Biochemist: The target is a DUF2922 domain-containing protein from Coprothermobacter: MVTLNLSFKTDMDKTMVLRIPDPVMDLTTQQIQEAASAIVVTGVIKSEKLGKPVQLVDANYVERTATDMLP

The starting nanobody, numbered sequentially rather than by an antibody scheme, is: QVQLQESGGGLVQPGGSLRLSCAASGRTVSTVPISWFRQAPGKEREFVAVAIFFLGRIFYADSVQGRFTVSRDDAKNTVYLQMNSLKPEDTAVYYCAIYDIPGDGSLIQYWGQGTQVTVSA

Where do they meet?

Structural biologist: Around the target's helix from Gln30 to Thr42, with its strand residue Ile20 and loop residues Leu27, Val44 and Ile45 nearby. All structures and binding changes here are computed, not measured.

Biochemist: Mutations are always the nanobody's, and the residues they touch are the target's. What about arginine 57 to leucine, in CDR2?

Structural biologist: Arg57 hydrogen-bonds to the target's Arg19 backbone and rests against Ile20. This candidate is expected to be a stronger binder and becomes the reference, the design we build on. Leu57 only grazes Leu18 and Ile20, but a nonpolar side chain may suit them better.

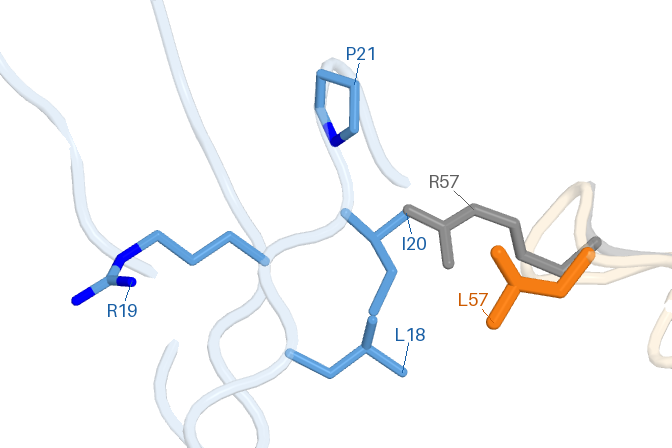
Arginine 57 to leucine near target Leu18 to Pro21, with the old side chain gray, the new orange and target residues blue. These views use one predicted model apiece and draw its polar contacts as dashes; only those that persist from model to model count as bonds in the text.

Biochemist: Isoleucine 52 to valine with phenylalanine 59 to tryptophan?

Structural biologist: In CDR2, Ile52 contacts Ala35 and Ile39, while Phe59 covers Val44 and Ile45. We expect a weaker binder, so neither stays. Trp59 adds Ile39, but Val52 loses it and hardly reaches Ala35, so the shortening may be responsible.

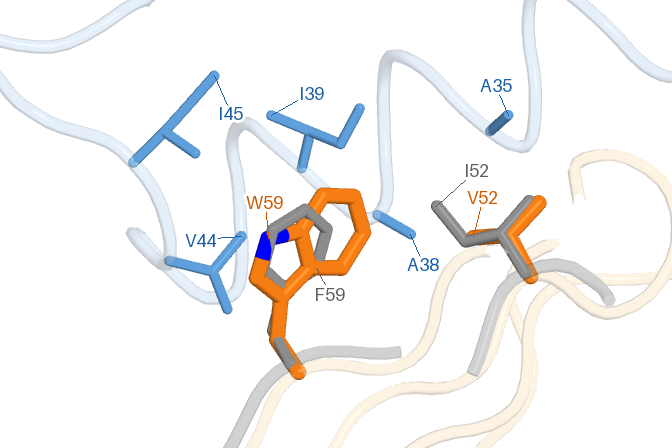
Isoleucine 52 to valine and phenylalanine 59 to tryptophan, near target Ala35, Ile39 and Val44.

Biochemist: Isoleucine 52 to tyrosine with aspartate 100 to arginine?

Structural biologist: Ile52 sits on the helix; Asp100, in CDR3, hydrogen-bonds to Gln30 near the similarly charged Glu34. The pair is expected to give a far weaker binder and is dropped. No reliable pose emerges, so crowding by tyrosine is only a guess.

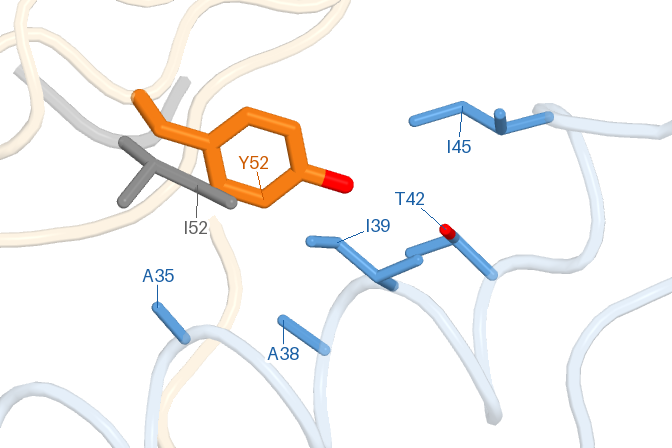
Isoleucine 52 to tyrosine, near target Ala35, Ala38 and Ile39.

Biochemist: Threonine 31 to glutamate, aspartate 100 to valine and isoleucine 101 to leucine?

Structural biologist: Thr31, in CDR1, brushes Gln31 and Glu34, and Asp100 lies near that same acid. Ile101 contacts Gln33 and Glu34, its backbone hydrogen-bonding to Gln30 and Glu34. A stronger binder is expected, and all three enter the reference. Glu31 and Val100 touch lightly, while Leu101 retains the packing and the Glu34 bond. Relieving charge repulsion plausibly helps, though that change isn't isolated.

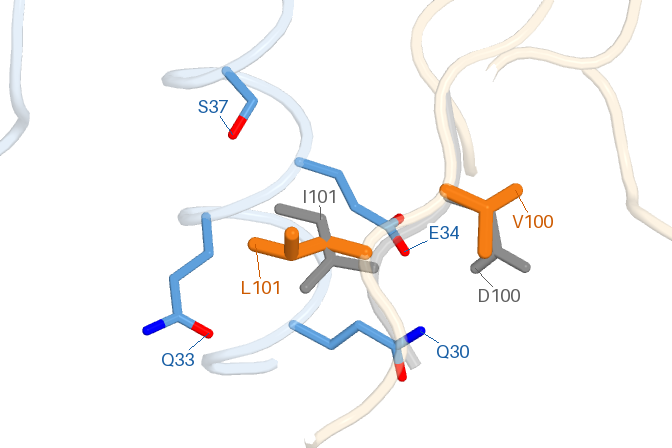
Aspartate 100 to valine and isoleucine 101 to leucine, near target Gln30, Gln33 and Glu34.

Biochemist: Valine 50 to isoleucine, leucine 55 to glycine and glutamine 109 to proline?

Structural biologist: In CDR2, Val50 meets Thr42 and Val44, and Leu55 meets Ile20; CDR3's Gln109 grazes Val41. This is expected to be a much weaker binder, so the reference stands. Its placement is uncertain; flexible glycine or rigid proline might disturb the loops.

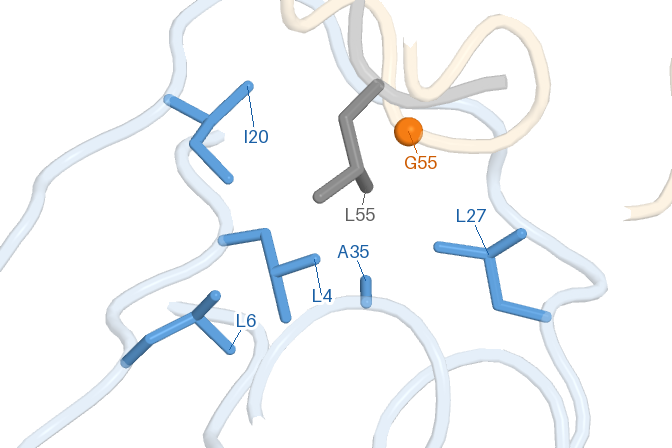
Leucine 55 to glycine, near target Leu4, Ile20 and Leu27.

Biochemist: Leucine 101 to glutamine?

Structural biologist: Leu101 lies against Gln33 and Glu34. Expected binding is about the same, so leucine stays. Gln101 hydrogen-bonds to Ser37 and, through its backbone, to Gln30 and Glu34. The added bonding may merely repay the cost of shedding water.

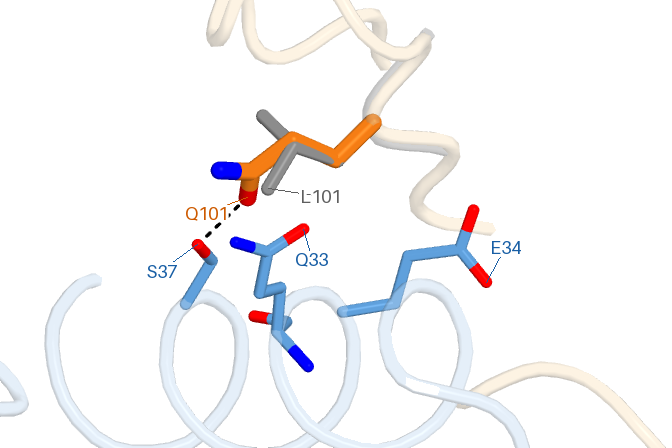
Leucine 101 to glutamine, near target Gln33, Glu34 and Ser37.

Biochemist: In CDR1, arginine 27 to asparagine, valine 32 to phenylalanine and proline 33 to asparagine?

Structural biologist: Arg27 forms a salt bridge with Glu34, Val32 skims it, and Pro33 rests on Glu34 and Ala38. We expect a far weaker binder and keep none. Asn27 and Phe32 make no lasting contact, and Asn33 retains only Ala38. Losing the hold on the target's Glu34 probably contributes.

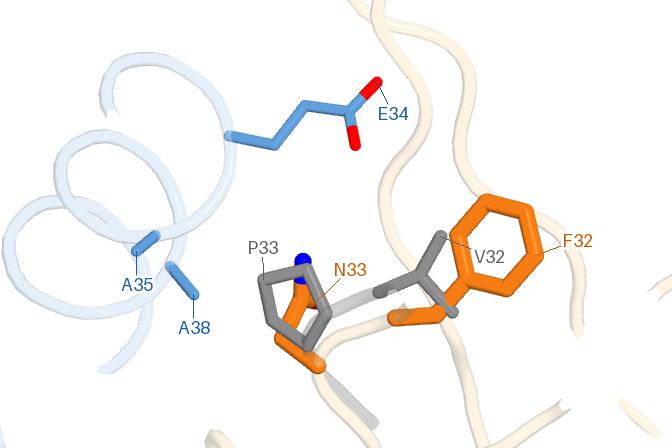
Valine 32 to phenylalanine and proline 33 to asparagine, near target Glu34, Ala35 and Ala38.

Biochemist: In CDR3, tyrosine 99 to phenylalanine, serine 106 to arginine and leucine 107 to asparagine?

Structural biologist: Tyr99 covers Ala38 and Val41, Ser106 has no stable partner, and Leu107 meets Ser37. The candidate is expected to be a stronger binder and becomes the reference. Yet Phe99 only brushes Glu34, Arg106 and Asn107 hold nothing steadily, and the nanobody's Val50 loses Val44. These contacts don't explain the gain.

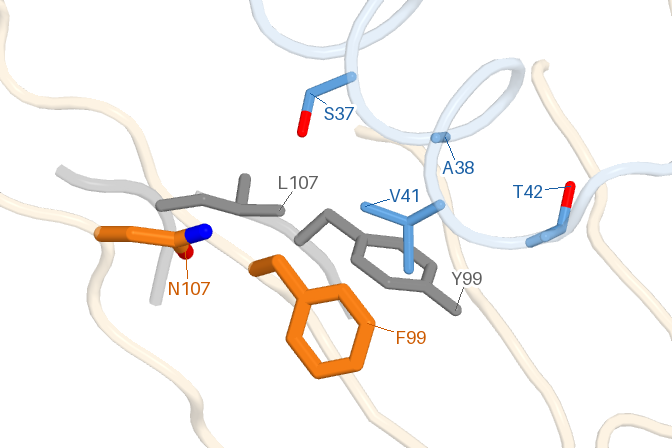
Tyrosine 99 to phenylalanine and leucine 107 to asparagine, near target Ser37, Ala38 and Val41.

Biochemist: Glutamate 31 to aspartate, leucine 55 to asparagine and proline 102 to threonine?

Structural biologist: Glu31 has a backbone hydrogen bond to the target's Gln31, Leu55 contacts Ile20, and CDR3's Pro102 grazes Gln30. A weaker binder is expected, so we discard them. Asp31 loses the bond, Thr102 has no steady contact, and Asn55 only skims Ile20 and nearby residues. Lost hydrophobic packing may outweigh contacts gained elsewhere.

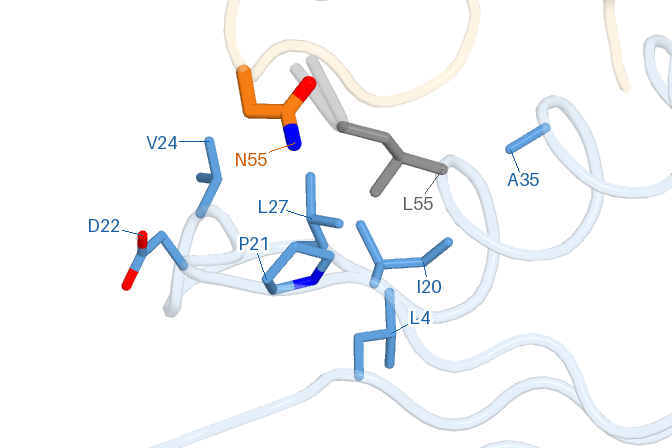
Leucine 55 to asparagine, near target Ile20, Pro21, Asp22 and Val24.

Biochemist: Phenylalanine 54 to serine with phenylalanine 59 to methionine?

Structural biologist: CDR2's Phe54 spans Leu27, Gln31 and Ala35; Phe59 covers Val44 and Ile45. We expect a comparable binder, leaving the reference unchanged. Ser54 makes little contact, but Met59 keeps both partners and the nanobody's Leu55 shifts from Ile20 to Ala35, perhaps compensating.

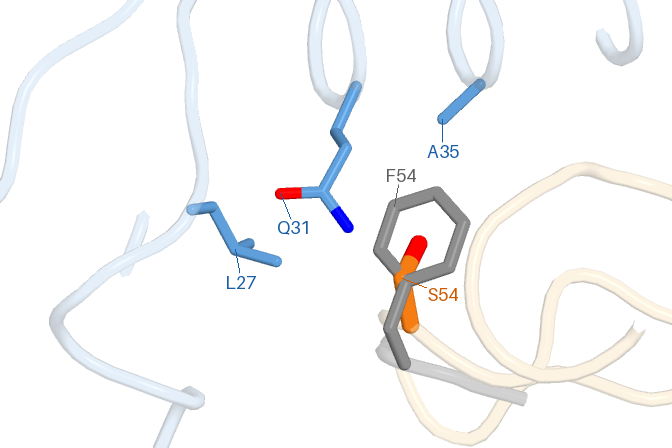
Phenylalanine 54 to serine, near target Leu27, Gln31 and Ala35.

Biochemist: Glutamate 31 to tyrosine with leucine 101 to histidine?

Structural biologist: Both make backbone hydrogen bonds, Glu31 to Gln31 and Leu101 to Gln30 and Glu34. Predicted binding hardly moves, and neither is kept. Tyr31 loses its bond while His101 adds one to Ser37, possibly an even trade.

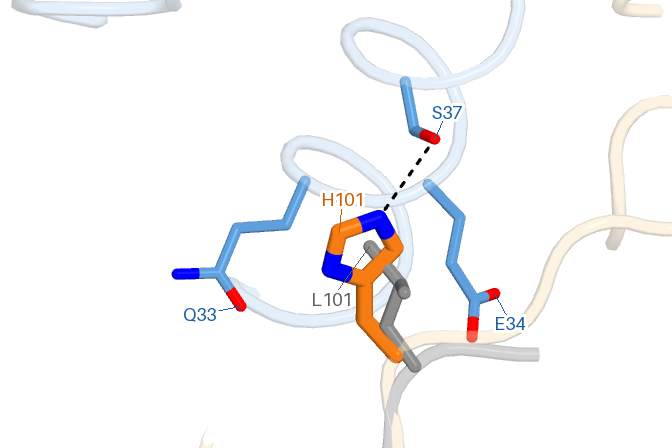
Leucine 101 to histidine, near target Gln33, Glu34 and Ser37.

Biochemist: Leucine 101 to arginine?

Structural biologist: Leu101 rests along Gln33 and Glu34. The candidate is expected to be neither stronger nor weaker, so leucine remains. Arg101 preserves the packing and backbone bonds without forming a salt bridge, which may be why its charge adds nothing.

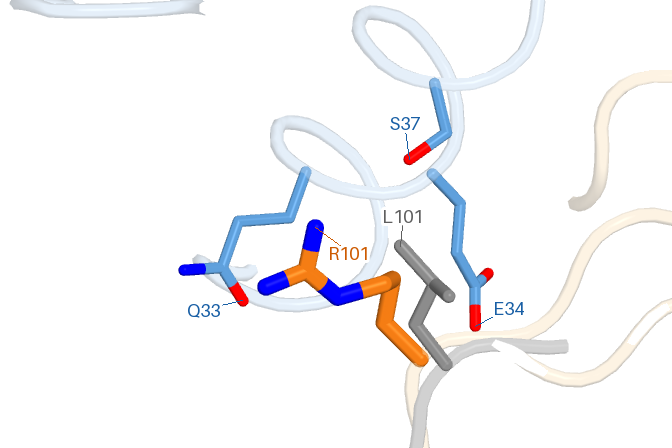
Leucine 101 to arginine, near target Gln33, Glu34 and Ser37.

Biochemist: Phenylalanine 59 to arginine?

Structural biologist: The ring covers Val44 and Ile45. We expect similar binding and retain phenylalanine. Arg59 keeps Val44, suggesting its long aliphatic stem can partly replace the ring.

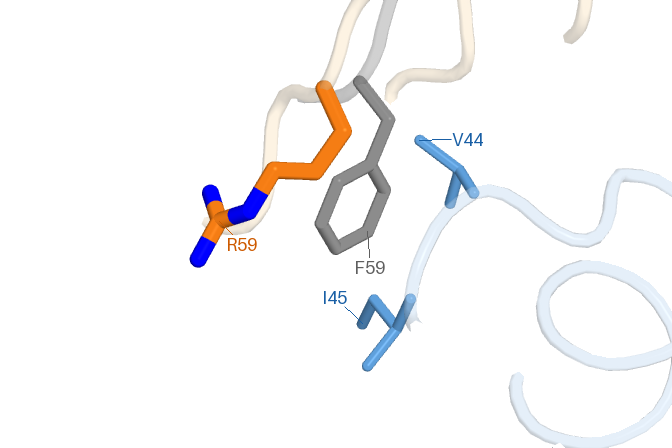
Phenylalanine 59 to arginine, near target Val44 and Ile45.

Biochemist: Glutamate 31 back to threonine?

Structural biologist: Glu31 bonds through its backbone to the target's Gln31. Essentially no change in binding is expected, and the reference holds. Thr31 makes the same bond, suggesting glutamate contributes little to the earlier gain.

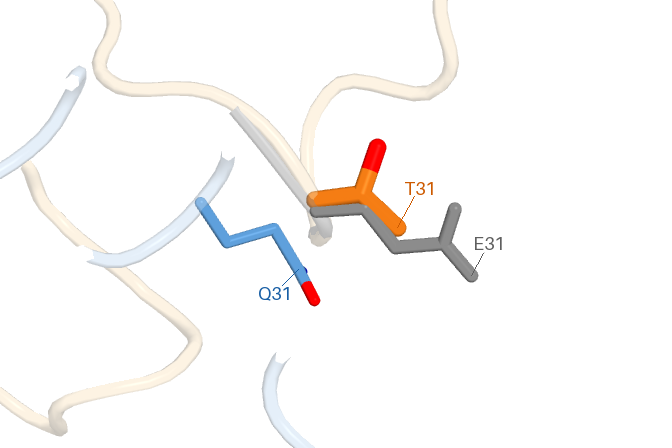
Glutamate 31 to threonine, near target Gln31.

Biochemist: Glutamate 31 to tyrosine with proline 102 to leucine?

Structural biologist: Glu31 has that backbone bond, and Pro102 brushes Gln30. Together they are expected to make a stronger binder, our new reference. Tyr31 touches lightly and Leu102 has no stable partner. However, the nanobody's Leu101 trades its Gln30 hydrogen bond for packing, and its Asn107 reaches Ser37. Removing proline may let CDR3 resettle, though neither mutation appears alone.

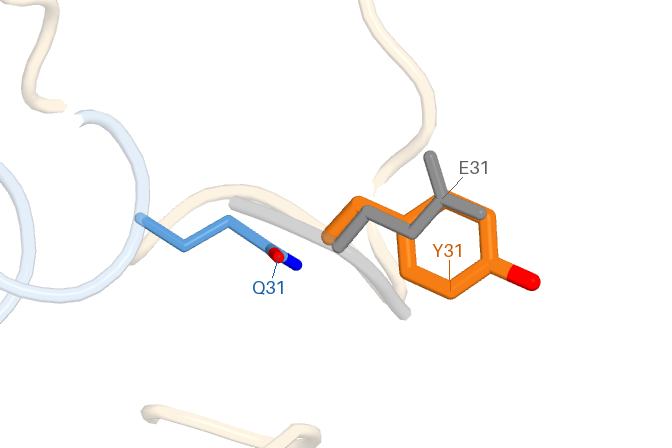
Glutamate 31 to tyrosine, near target Gln31.

Biochemist: Tyrosine 31 to histidine with leucine 101 to arginine?

Structural biologist: Tyr31 skims Gln31 and Glu34; Leu101 contacts Gln30, Gln33 and Glu34. An equivalent binder is expected, so neither carries forward. His31 stays peripheral, and Arg101 adds hydrogen bonds to Gln30 and Gln33, where competing water may limit their value.

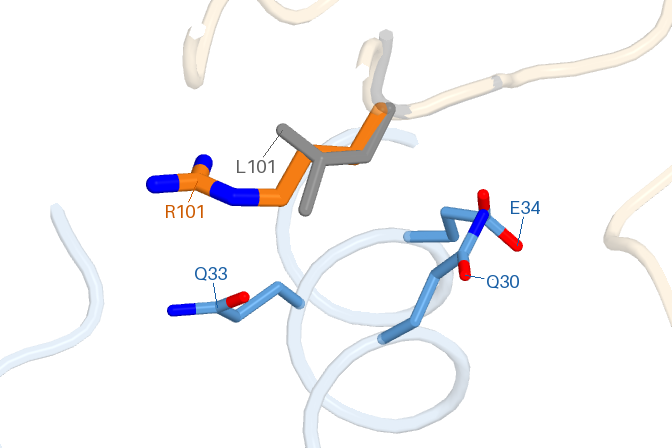
Leucine 101 to arginine, near target Gln30, Gln33 and Glu34.

Biochemist: Proline 33 to leucine, leucine 57 to glycine and phenylalanine 99 to tyrosine?

Structural biologist: In this reference, Pro33 meets Glu34 and Ala38, Leu57 meets Ile20, and Phe99 covers Ala38 and Val41. We expect a much weaker binder and drop all three. With no dependable pose, contacts can't identify the cause.

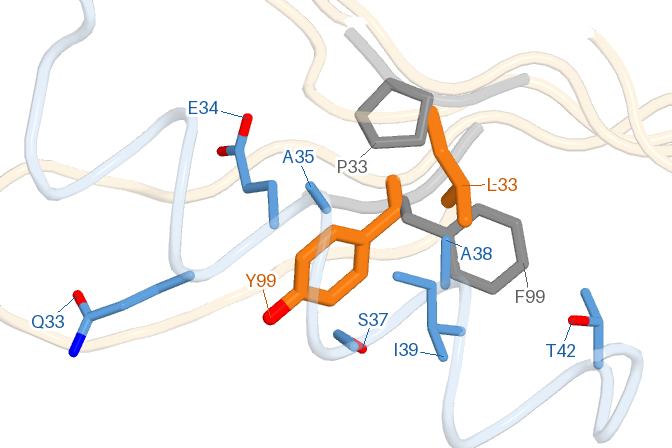
Proline 33 to leucine and phenylalanine 99 to tyrosine, laid onto the reference's pose near target Glu34 and Ala38.

Biochemist: Leucine 101 to tryptophan?

Structural biologist: Leu101 lies across Gln30, Gln33 and Glu34. This candidate is expected to bind about as well, so leucine stays. Trp101 also reaches Thr29, suggesting room for bulk but little reward.

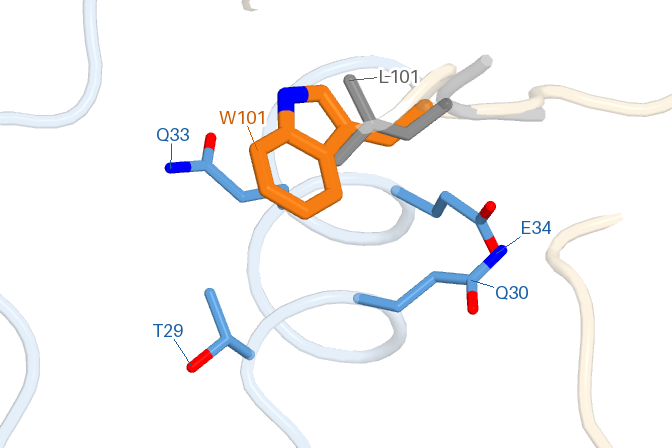
Leucine 101 to tryptophan, near target Thr29, Gln30, Gln33 and Glu34.

Biochemist: Valine 32 to lysine, isoleucine 52 to tyrosine and phenylalanine 99 to asparagine?

Structural biologist: Val32 grazes Glu34, Ile52 contacts Ala35 and Ile39, and Phe99 covers Ala38 and Val41. A far weaker binder is expected, so none stays. Lys32 forms a salt bridge with Glu34 and Tyr52 bonds to Ile39's backbone, but Asn99 loses Val41. The nanobody's Arg27 and Pro33 also lose Glu34, and its Phe47 loses Thr42. Bulky tyrosine may displace its neighbors, although it isn't isolated.

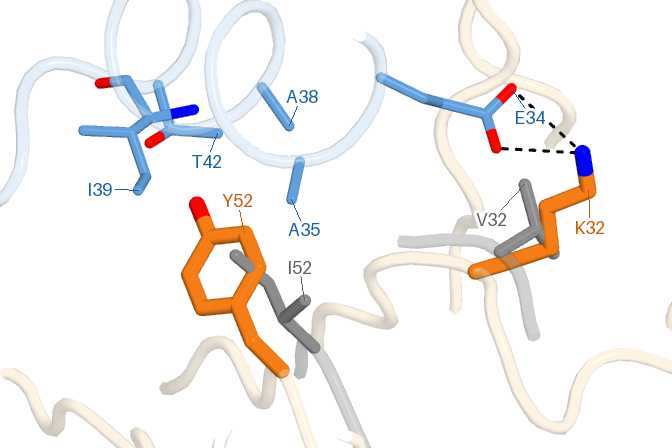
Valine 32 to lysine and isoleucine 52 to tyrosine, near target Glu34, Ala35 and Ile39.

Biochemist: Which design comes out best?

Structural biologist: The reference carrying Tyr31, Leu57, Phe99, Val100, Leu101, Leu102, Arg106 and Asn107. Its modelled interface is confident, and it is expected to be a far stronger binder than the start: QVQLQESGGGLVQPGGSLRLSCAASGRTVSYVPISWFRQAPGKEREFVAVAIFFLGLIFYADSVQGRFTVSRDDAKNTVYLQMNSLKPEDTAVYYCAIFVLLGDGRNIQYWGQGTQVTVSA

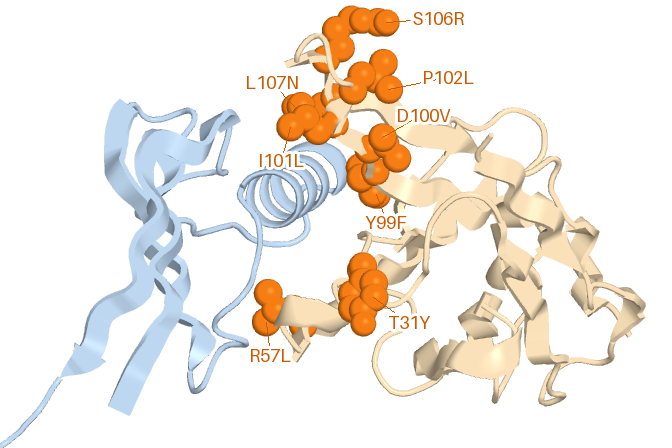
The final complex, with the target pale blue, the nanobody pale orange and side chains differing from the start as orange spheres.

Biochemist: So what does this target want?

Structural biologist: The predictions favor a largely nonpolar face. The nanobody's Pro33, Ile52 and Phe99 cover target Ala35, Ala38, Ile39 and Val41. Its framework Phe47, with Val50 and Phe59, covers target Thr42, Val44 and Ile45, while its Leu55 and Leu57 meet target Ile20. Around the target's Glu34, they favor the nanobody's Arg27 salt bridge, a backbone hydrogen bond from position 101 and probably no negative charge at 100.

Nanobody positions 31 and 101 accept varied side chains, and 54 and 59 need not be aromatic. The predictions discourage resizing Ile52, replacing Pro33, or swapping the CDR2 leucines for glycine or, at 55, asparagine, though each warning comes from combined mutations.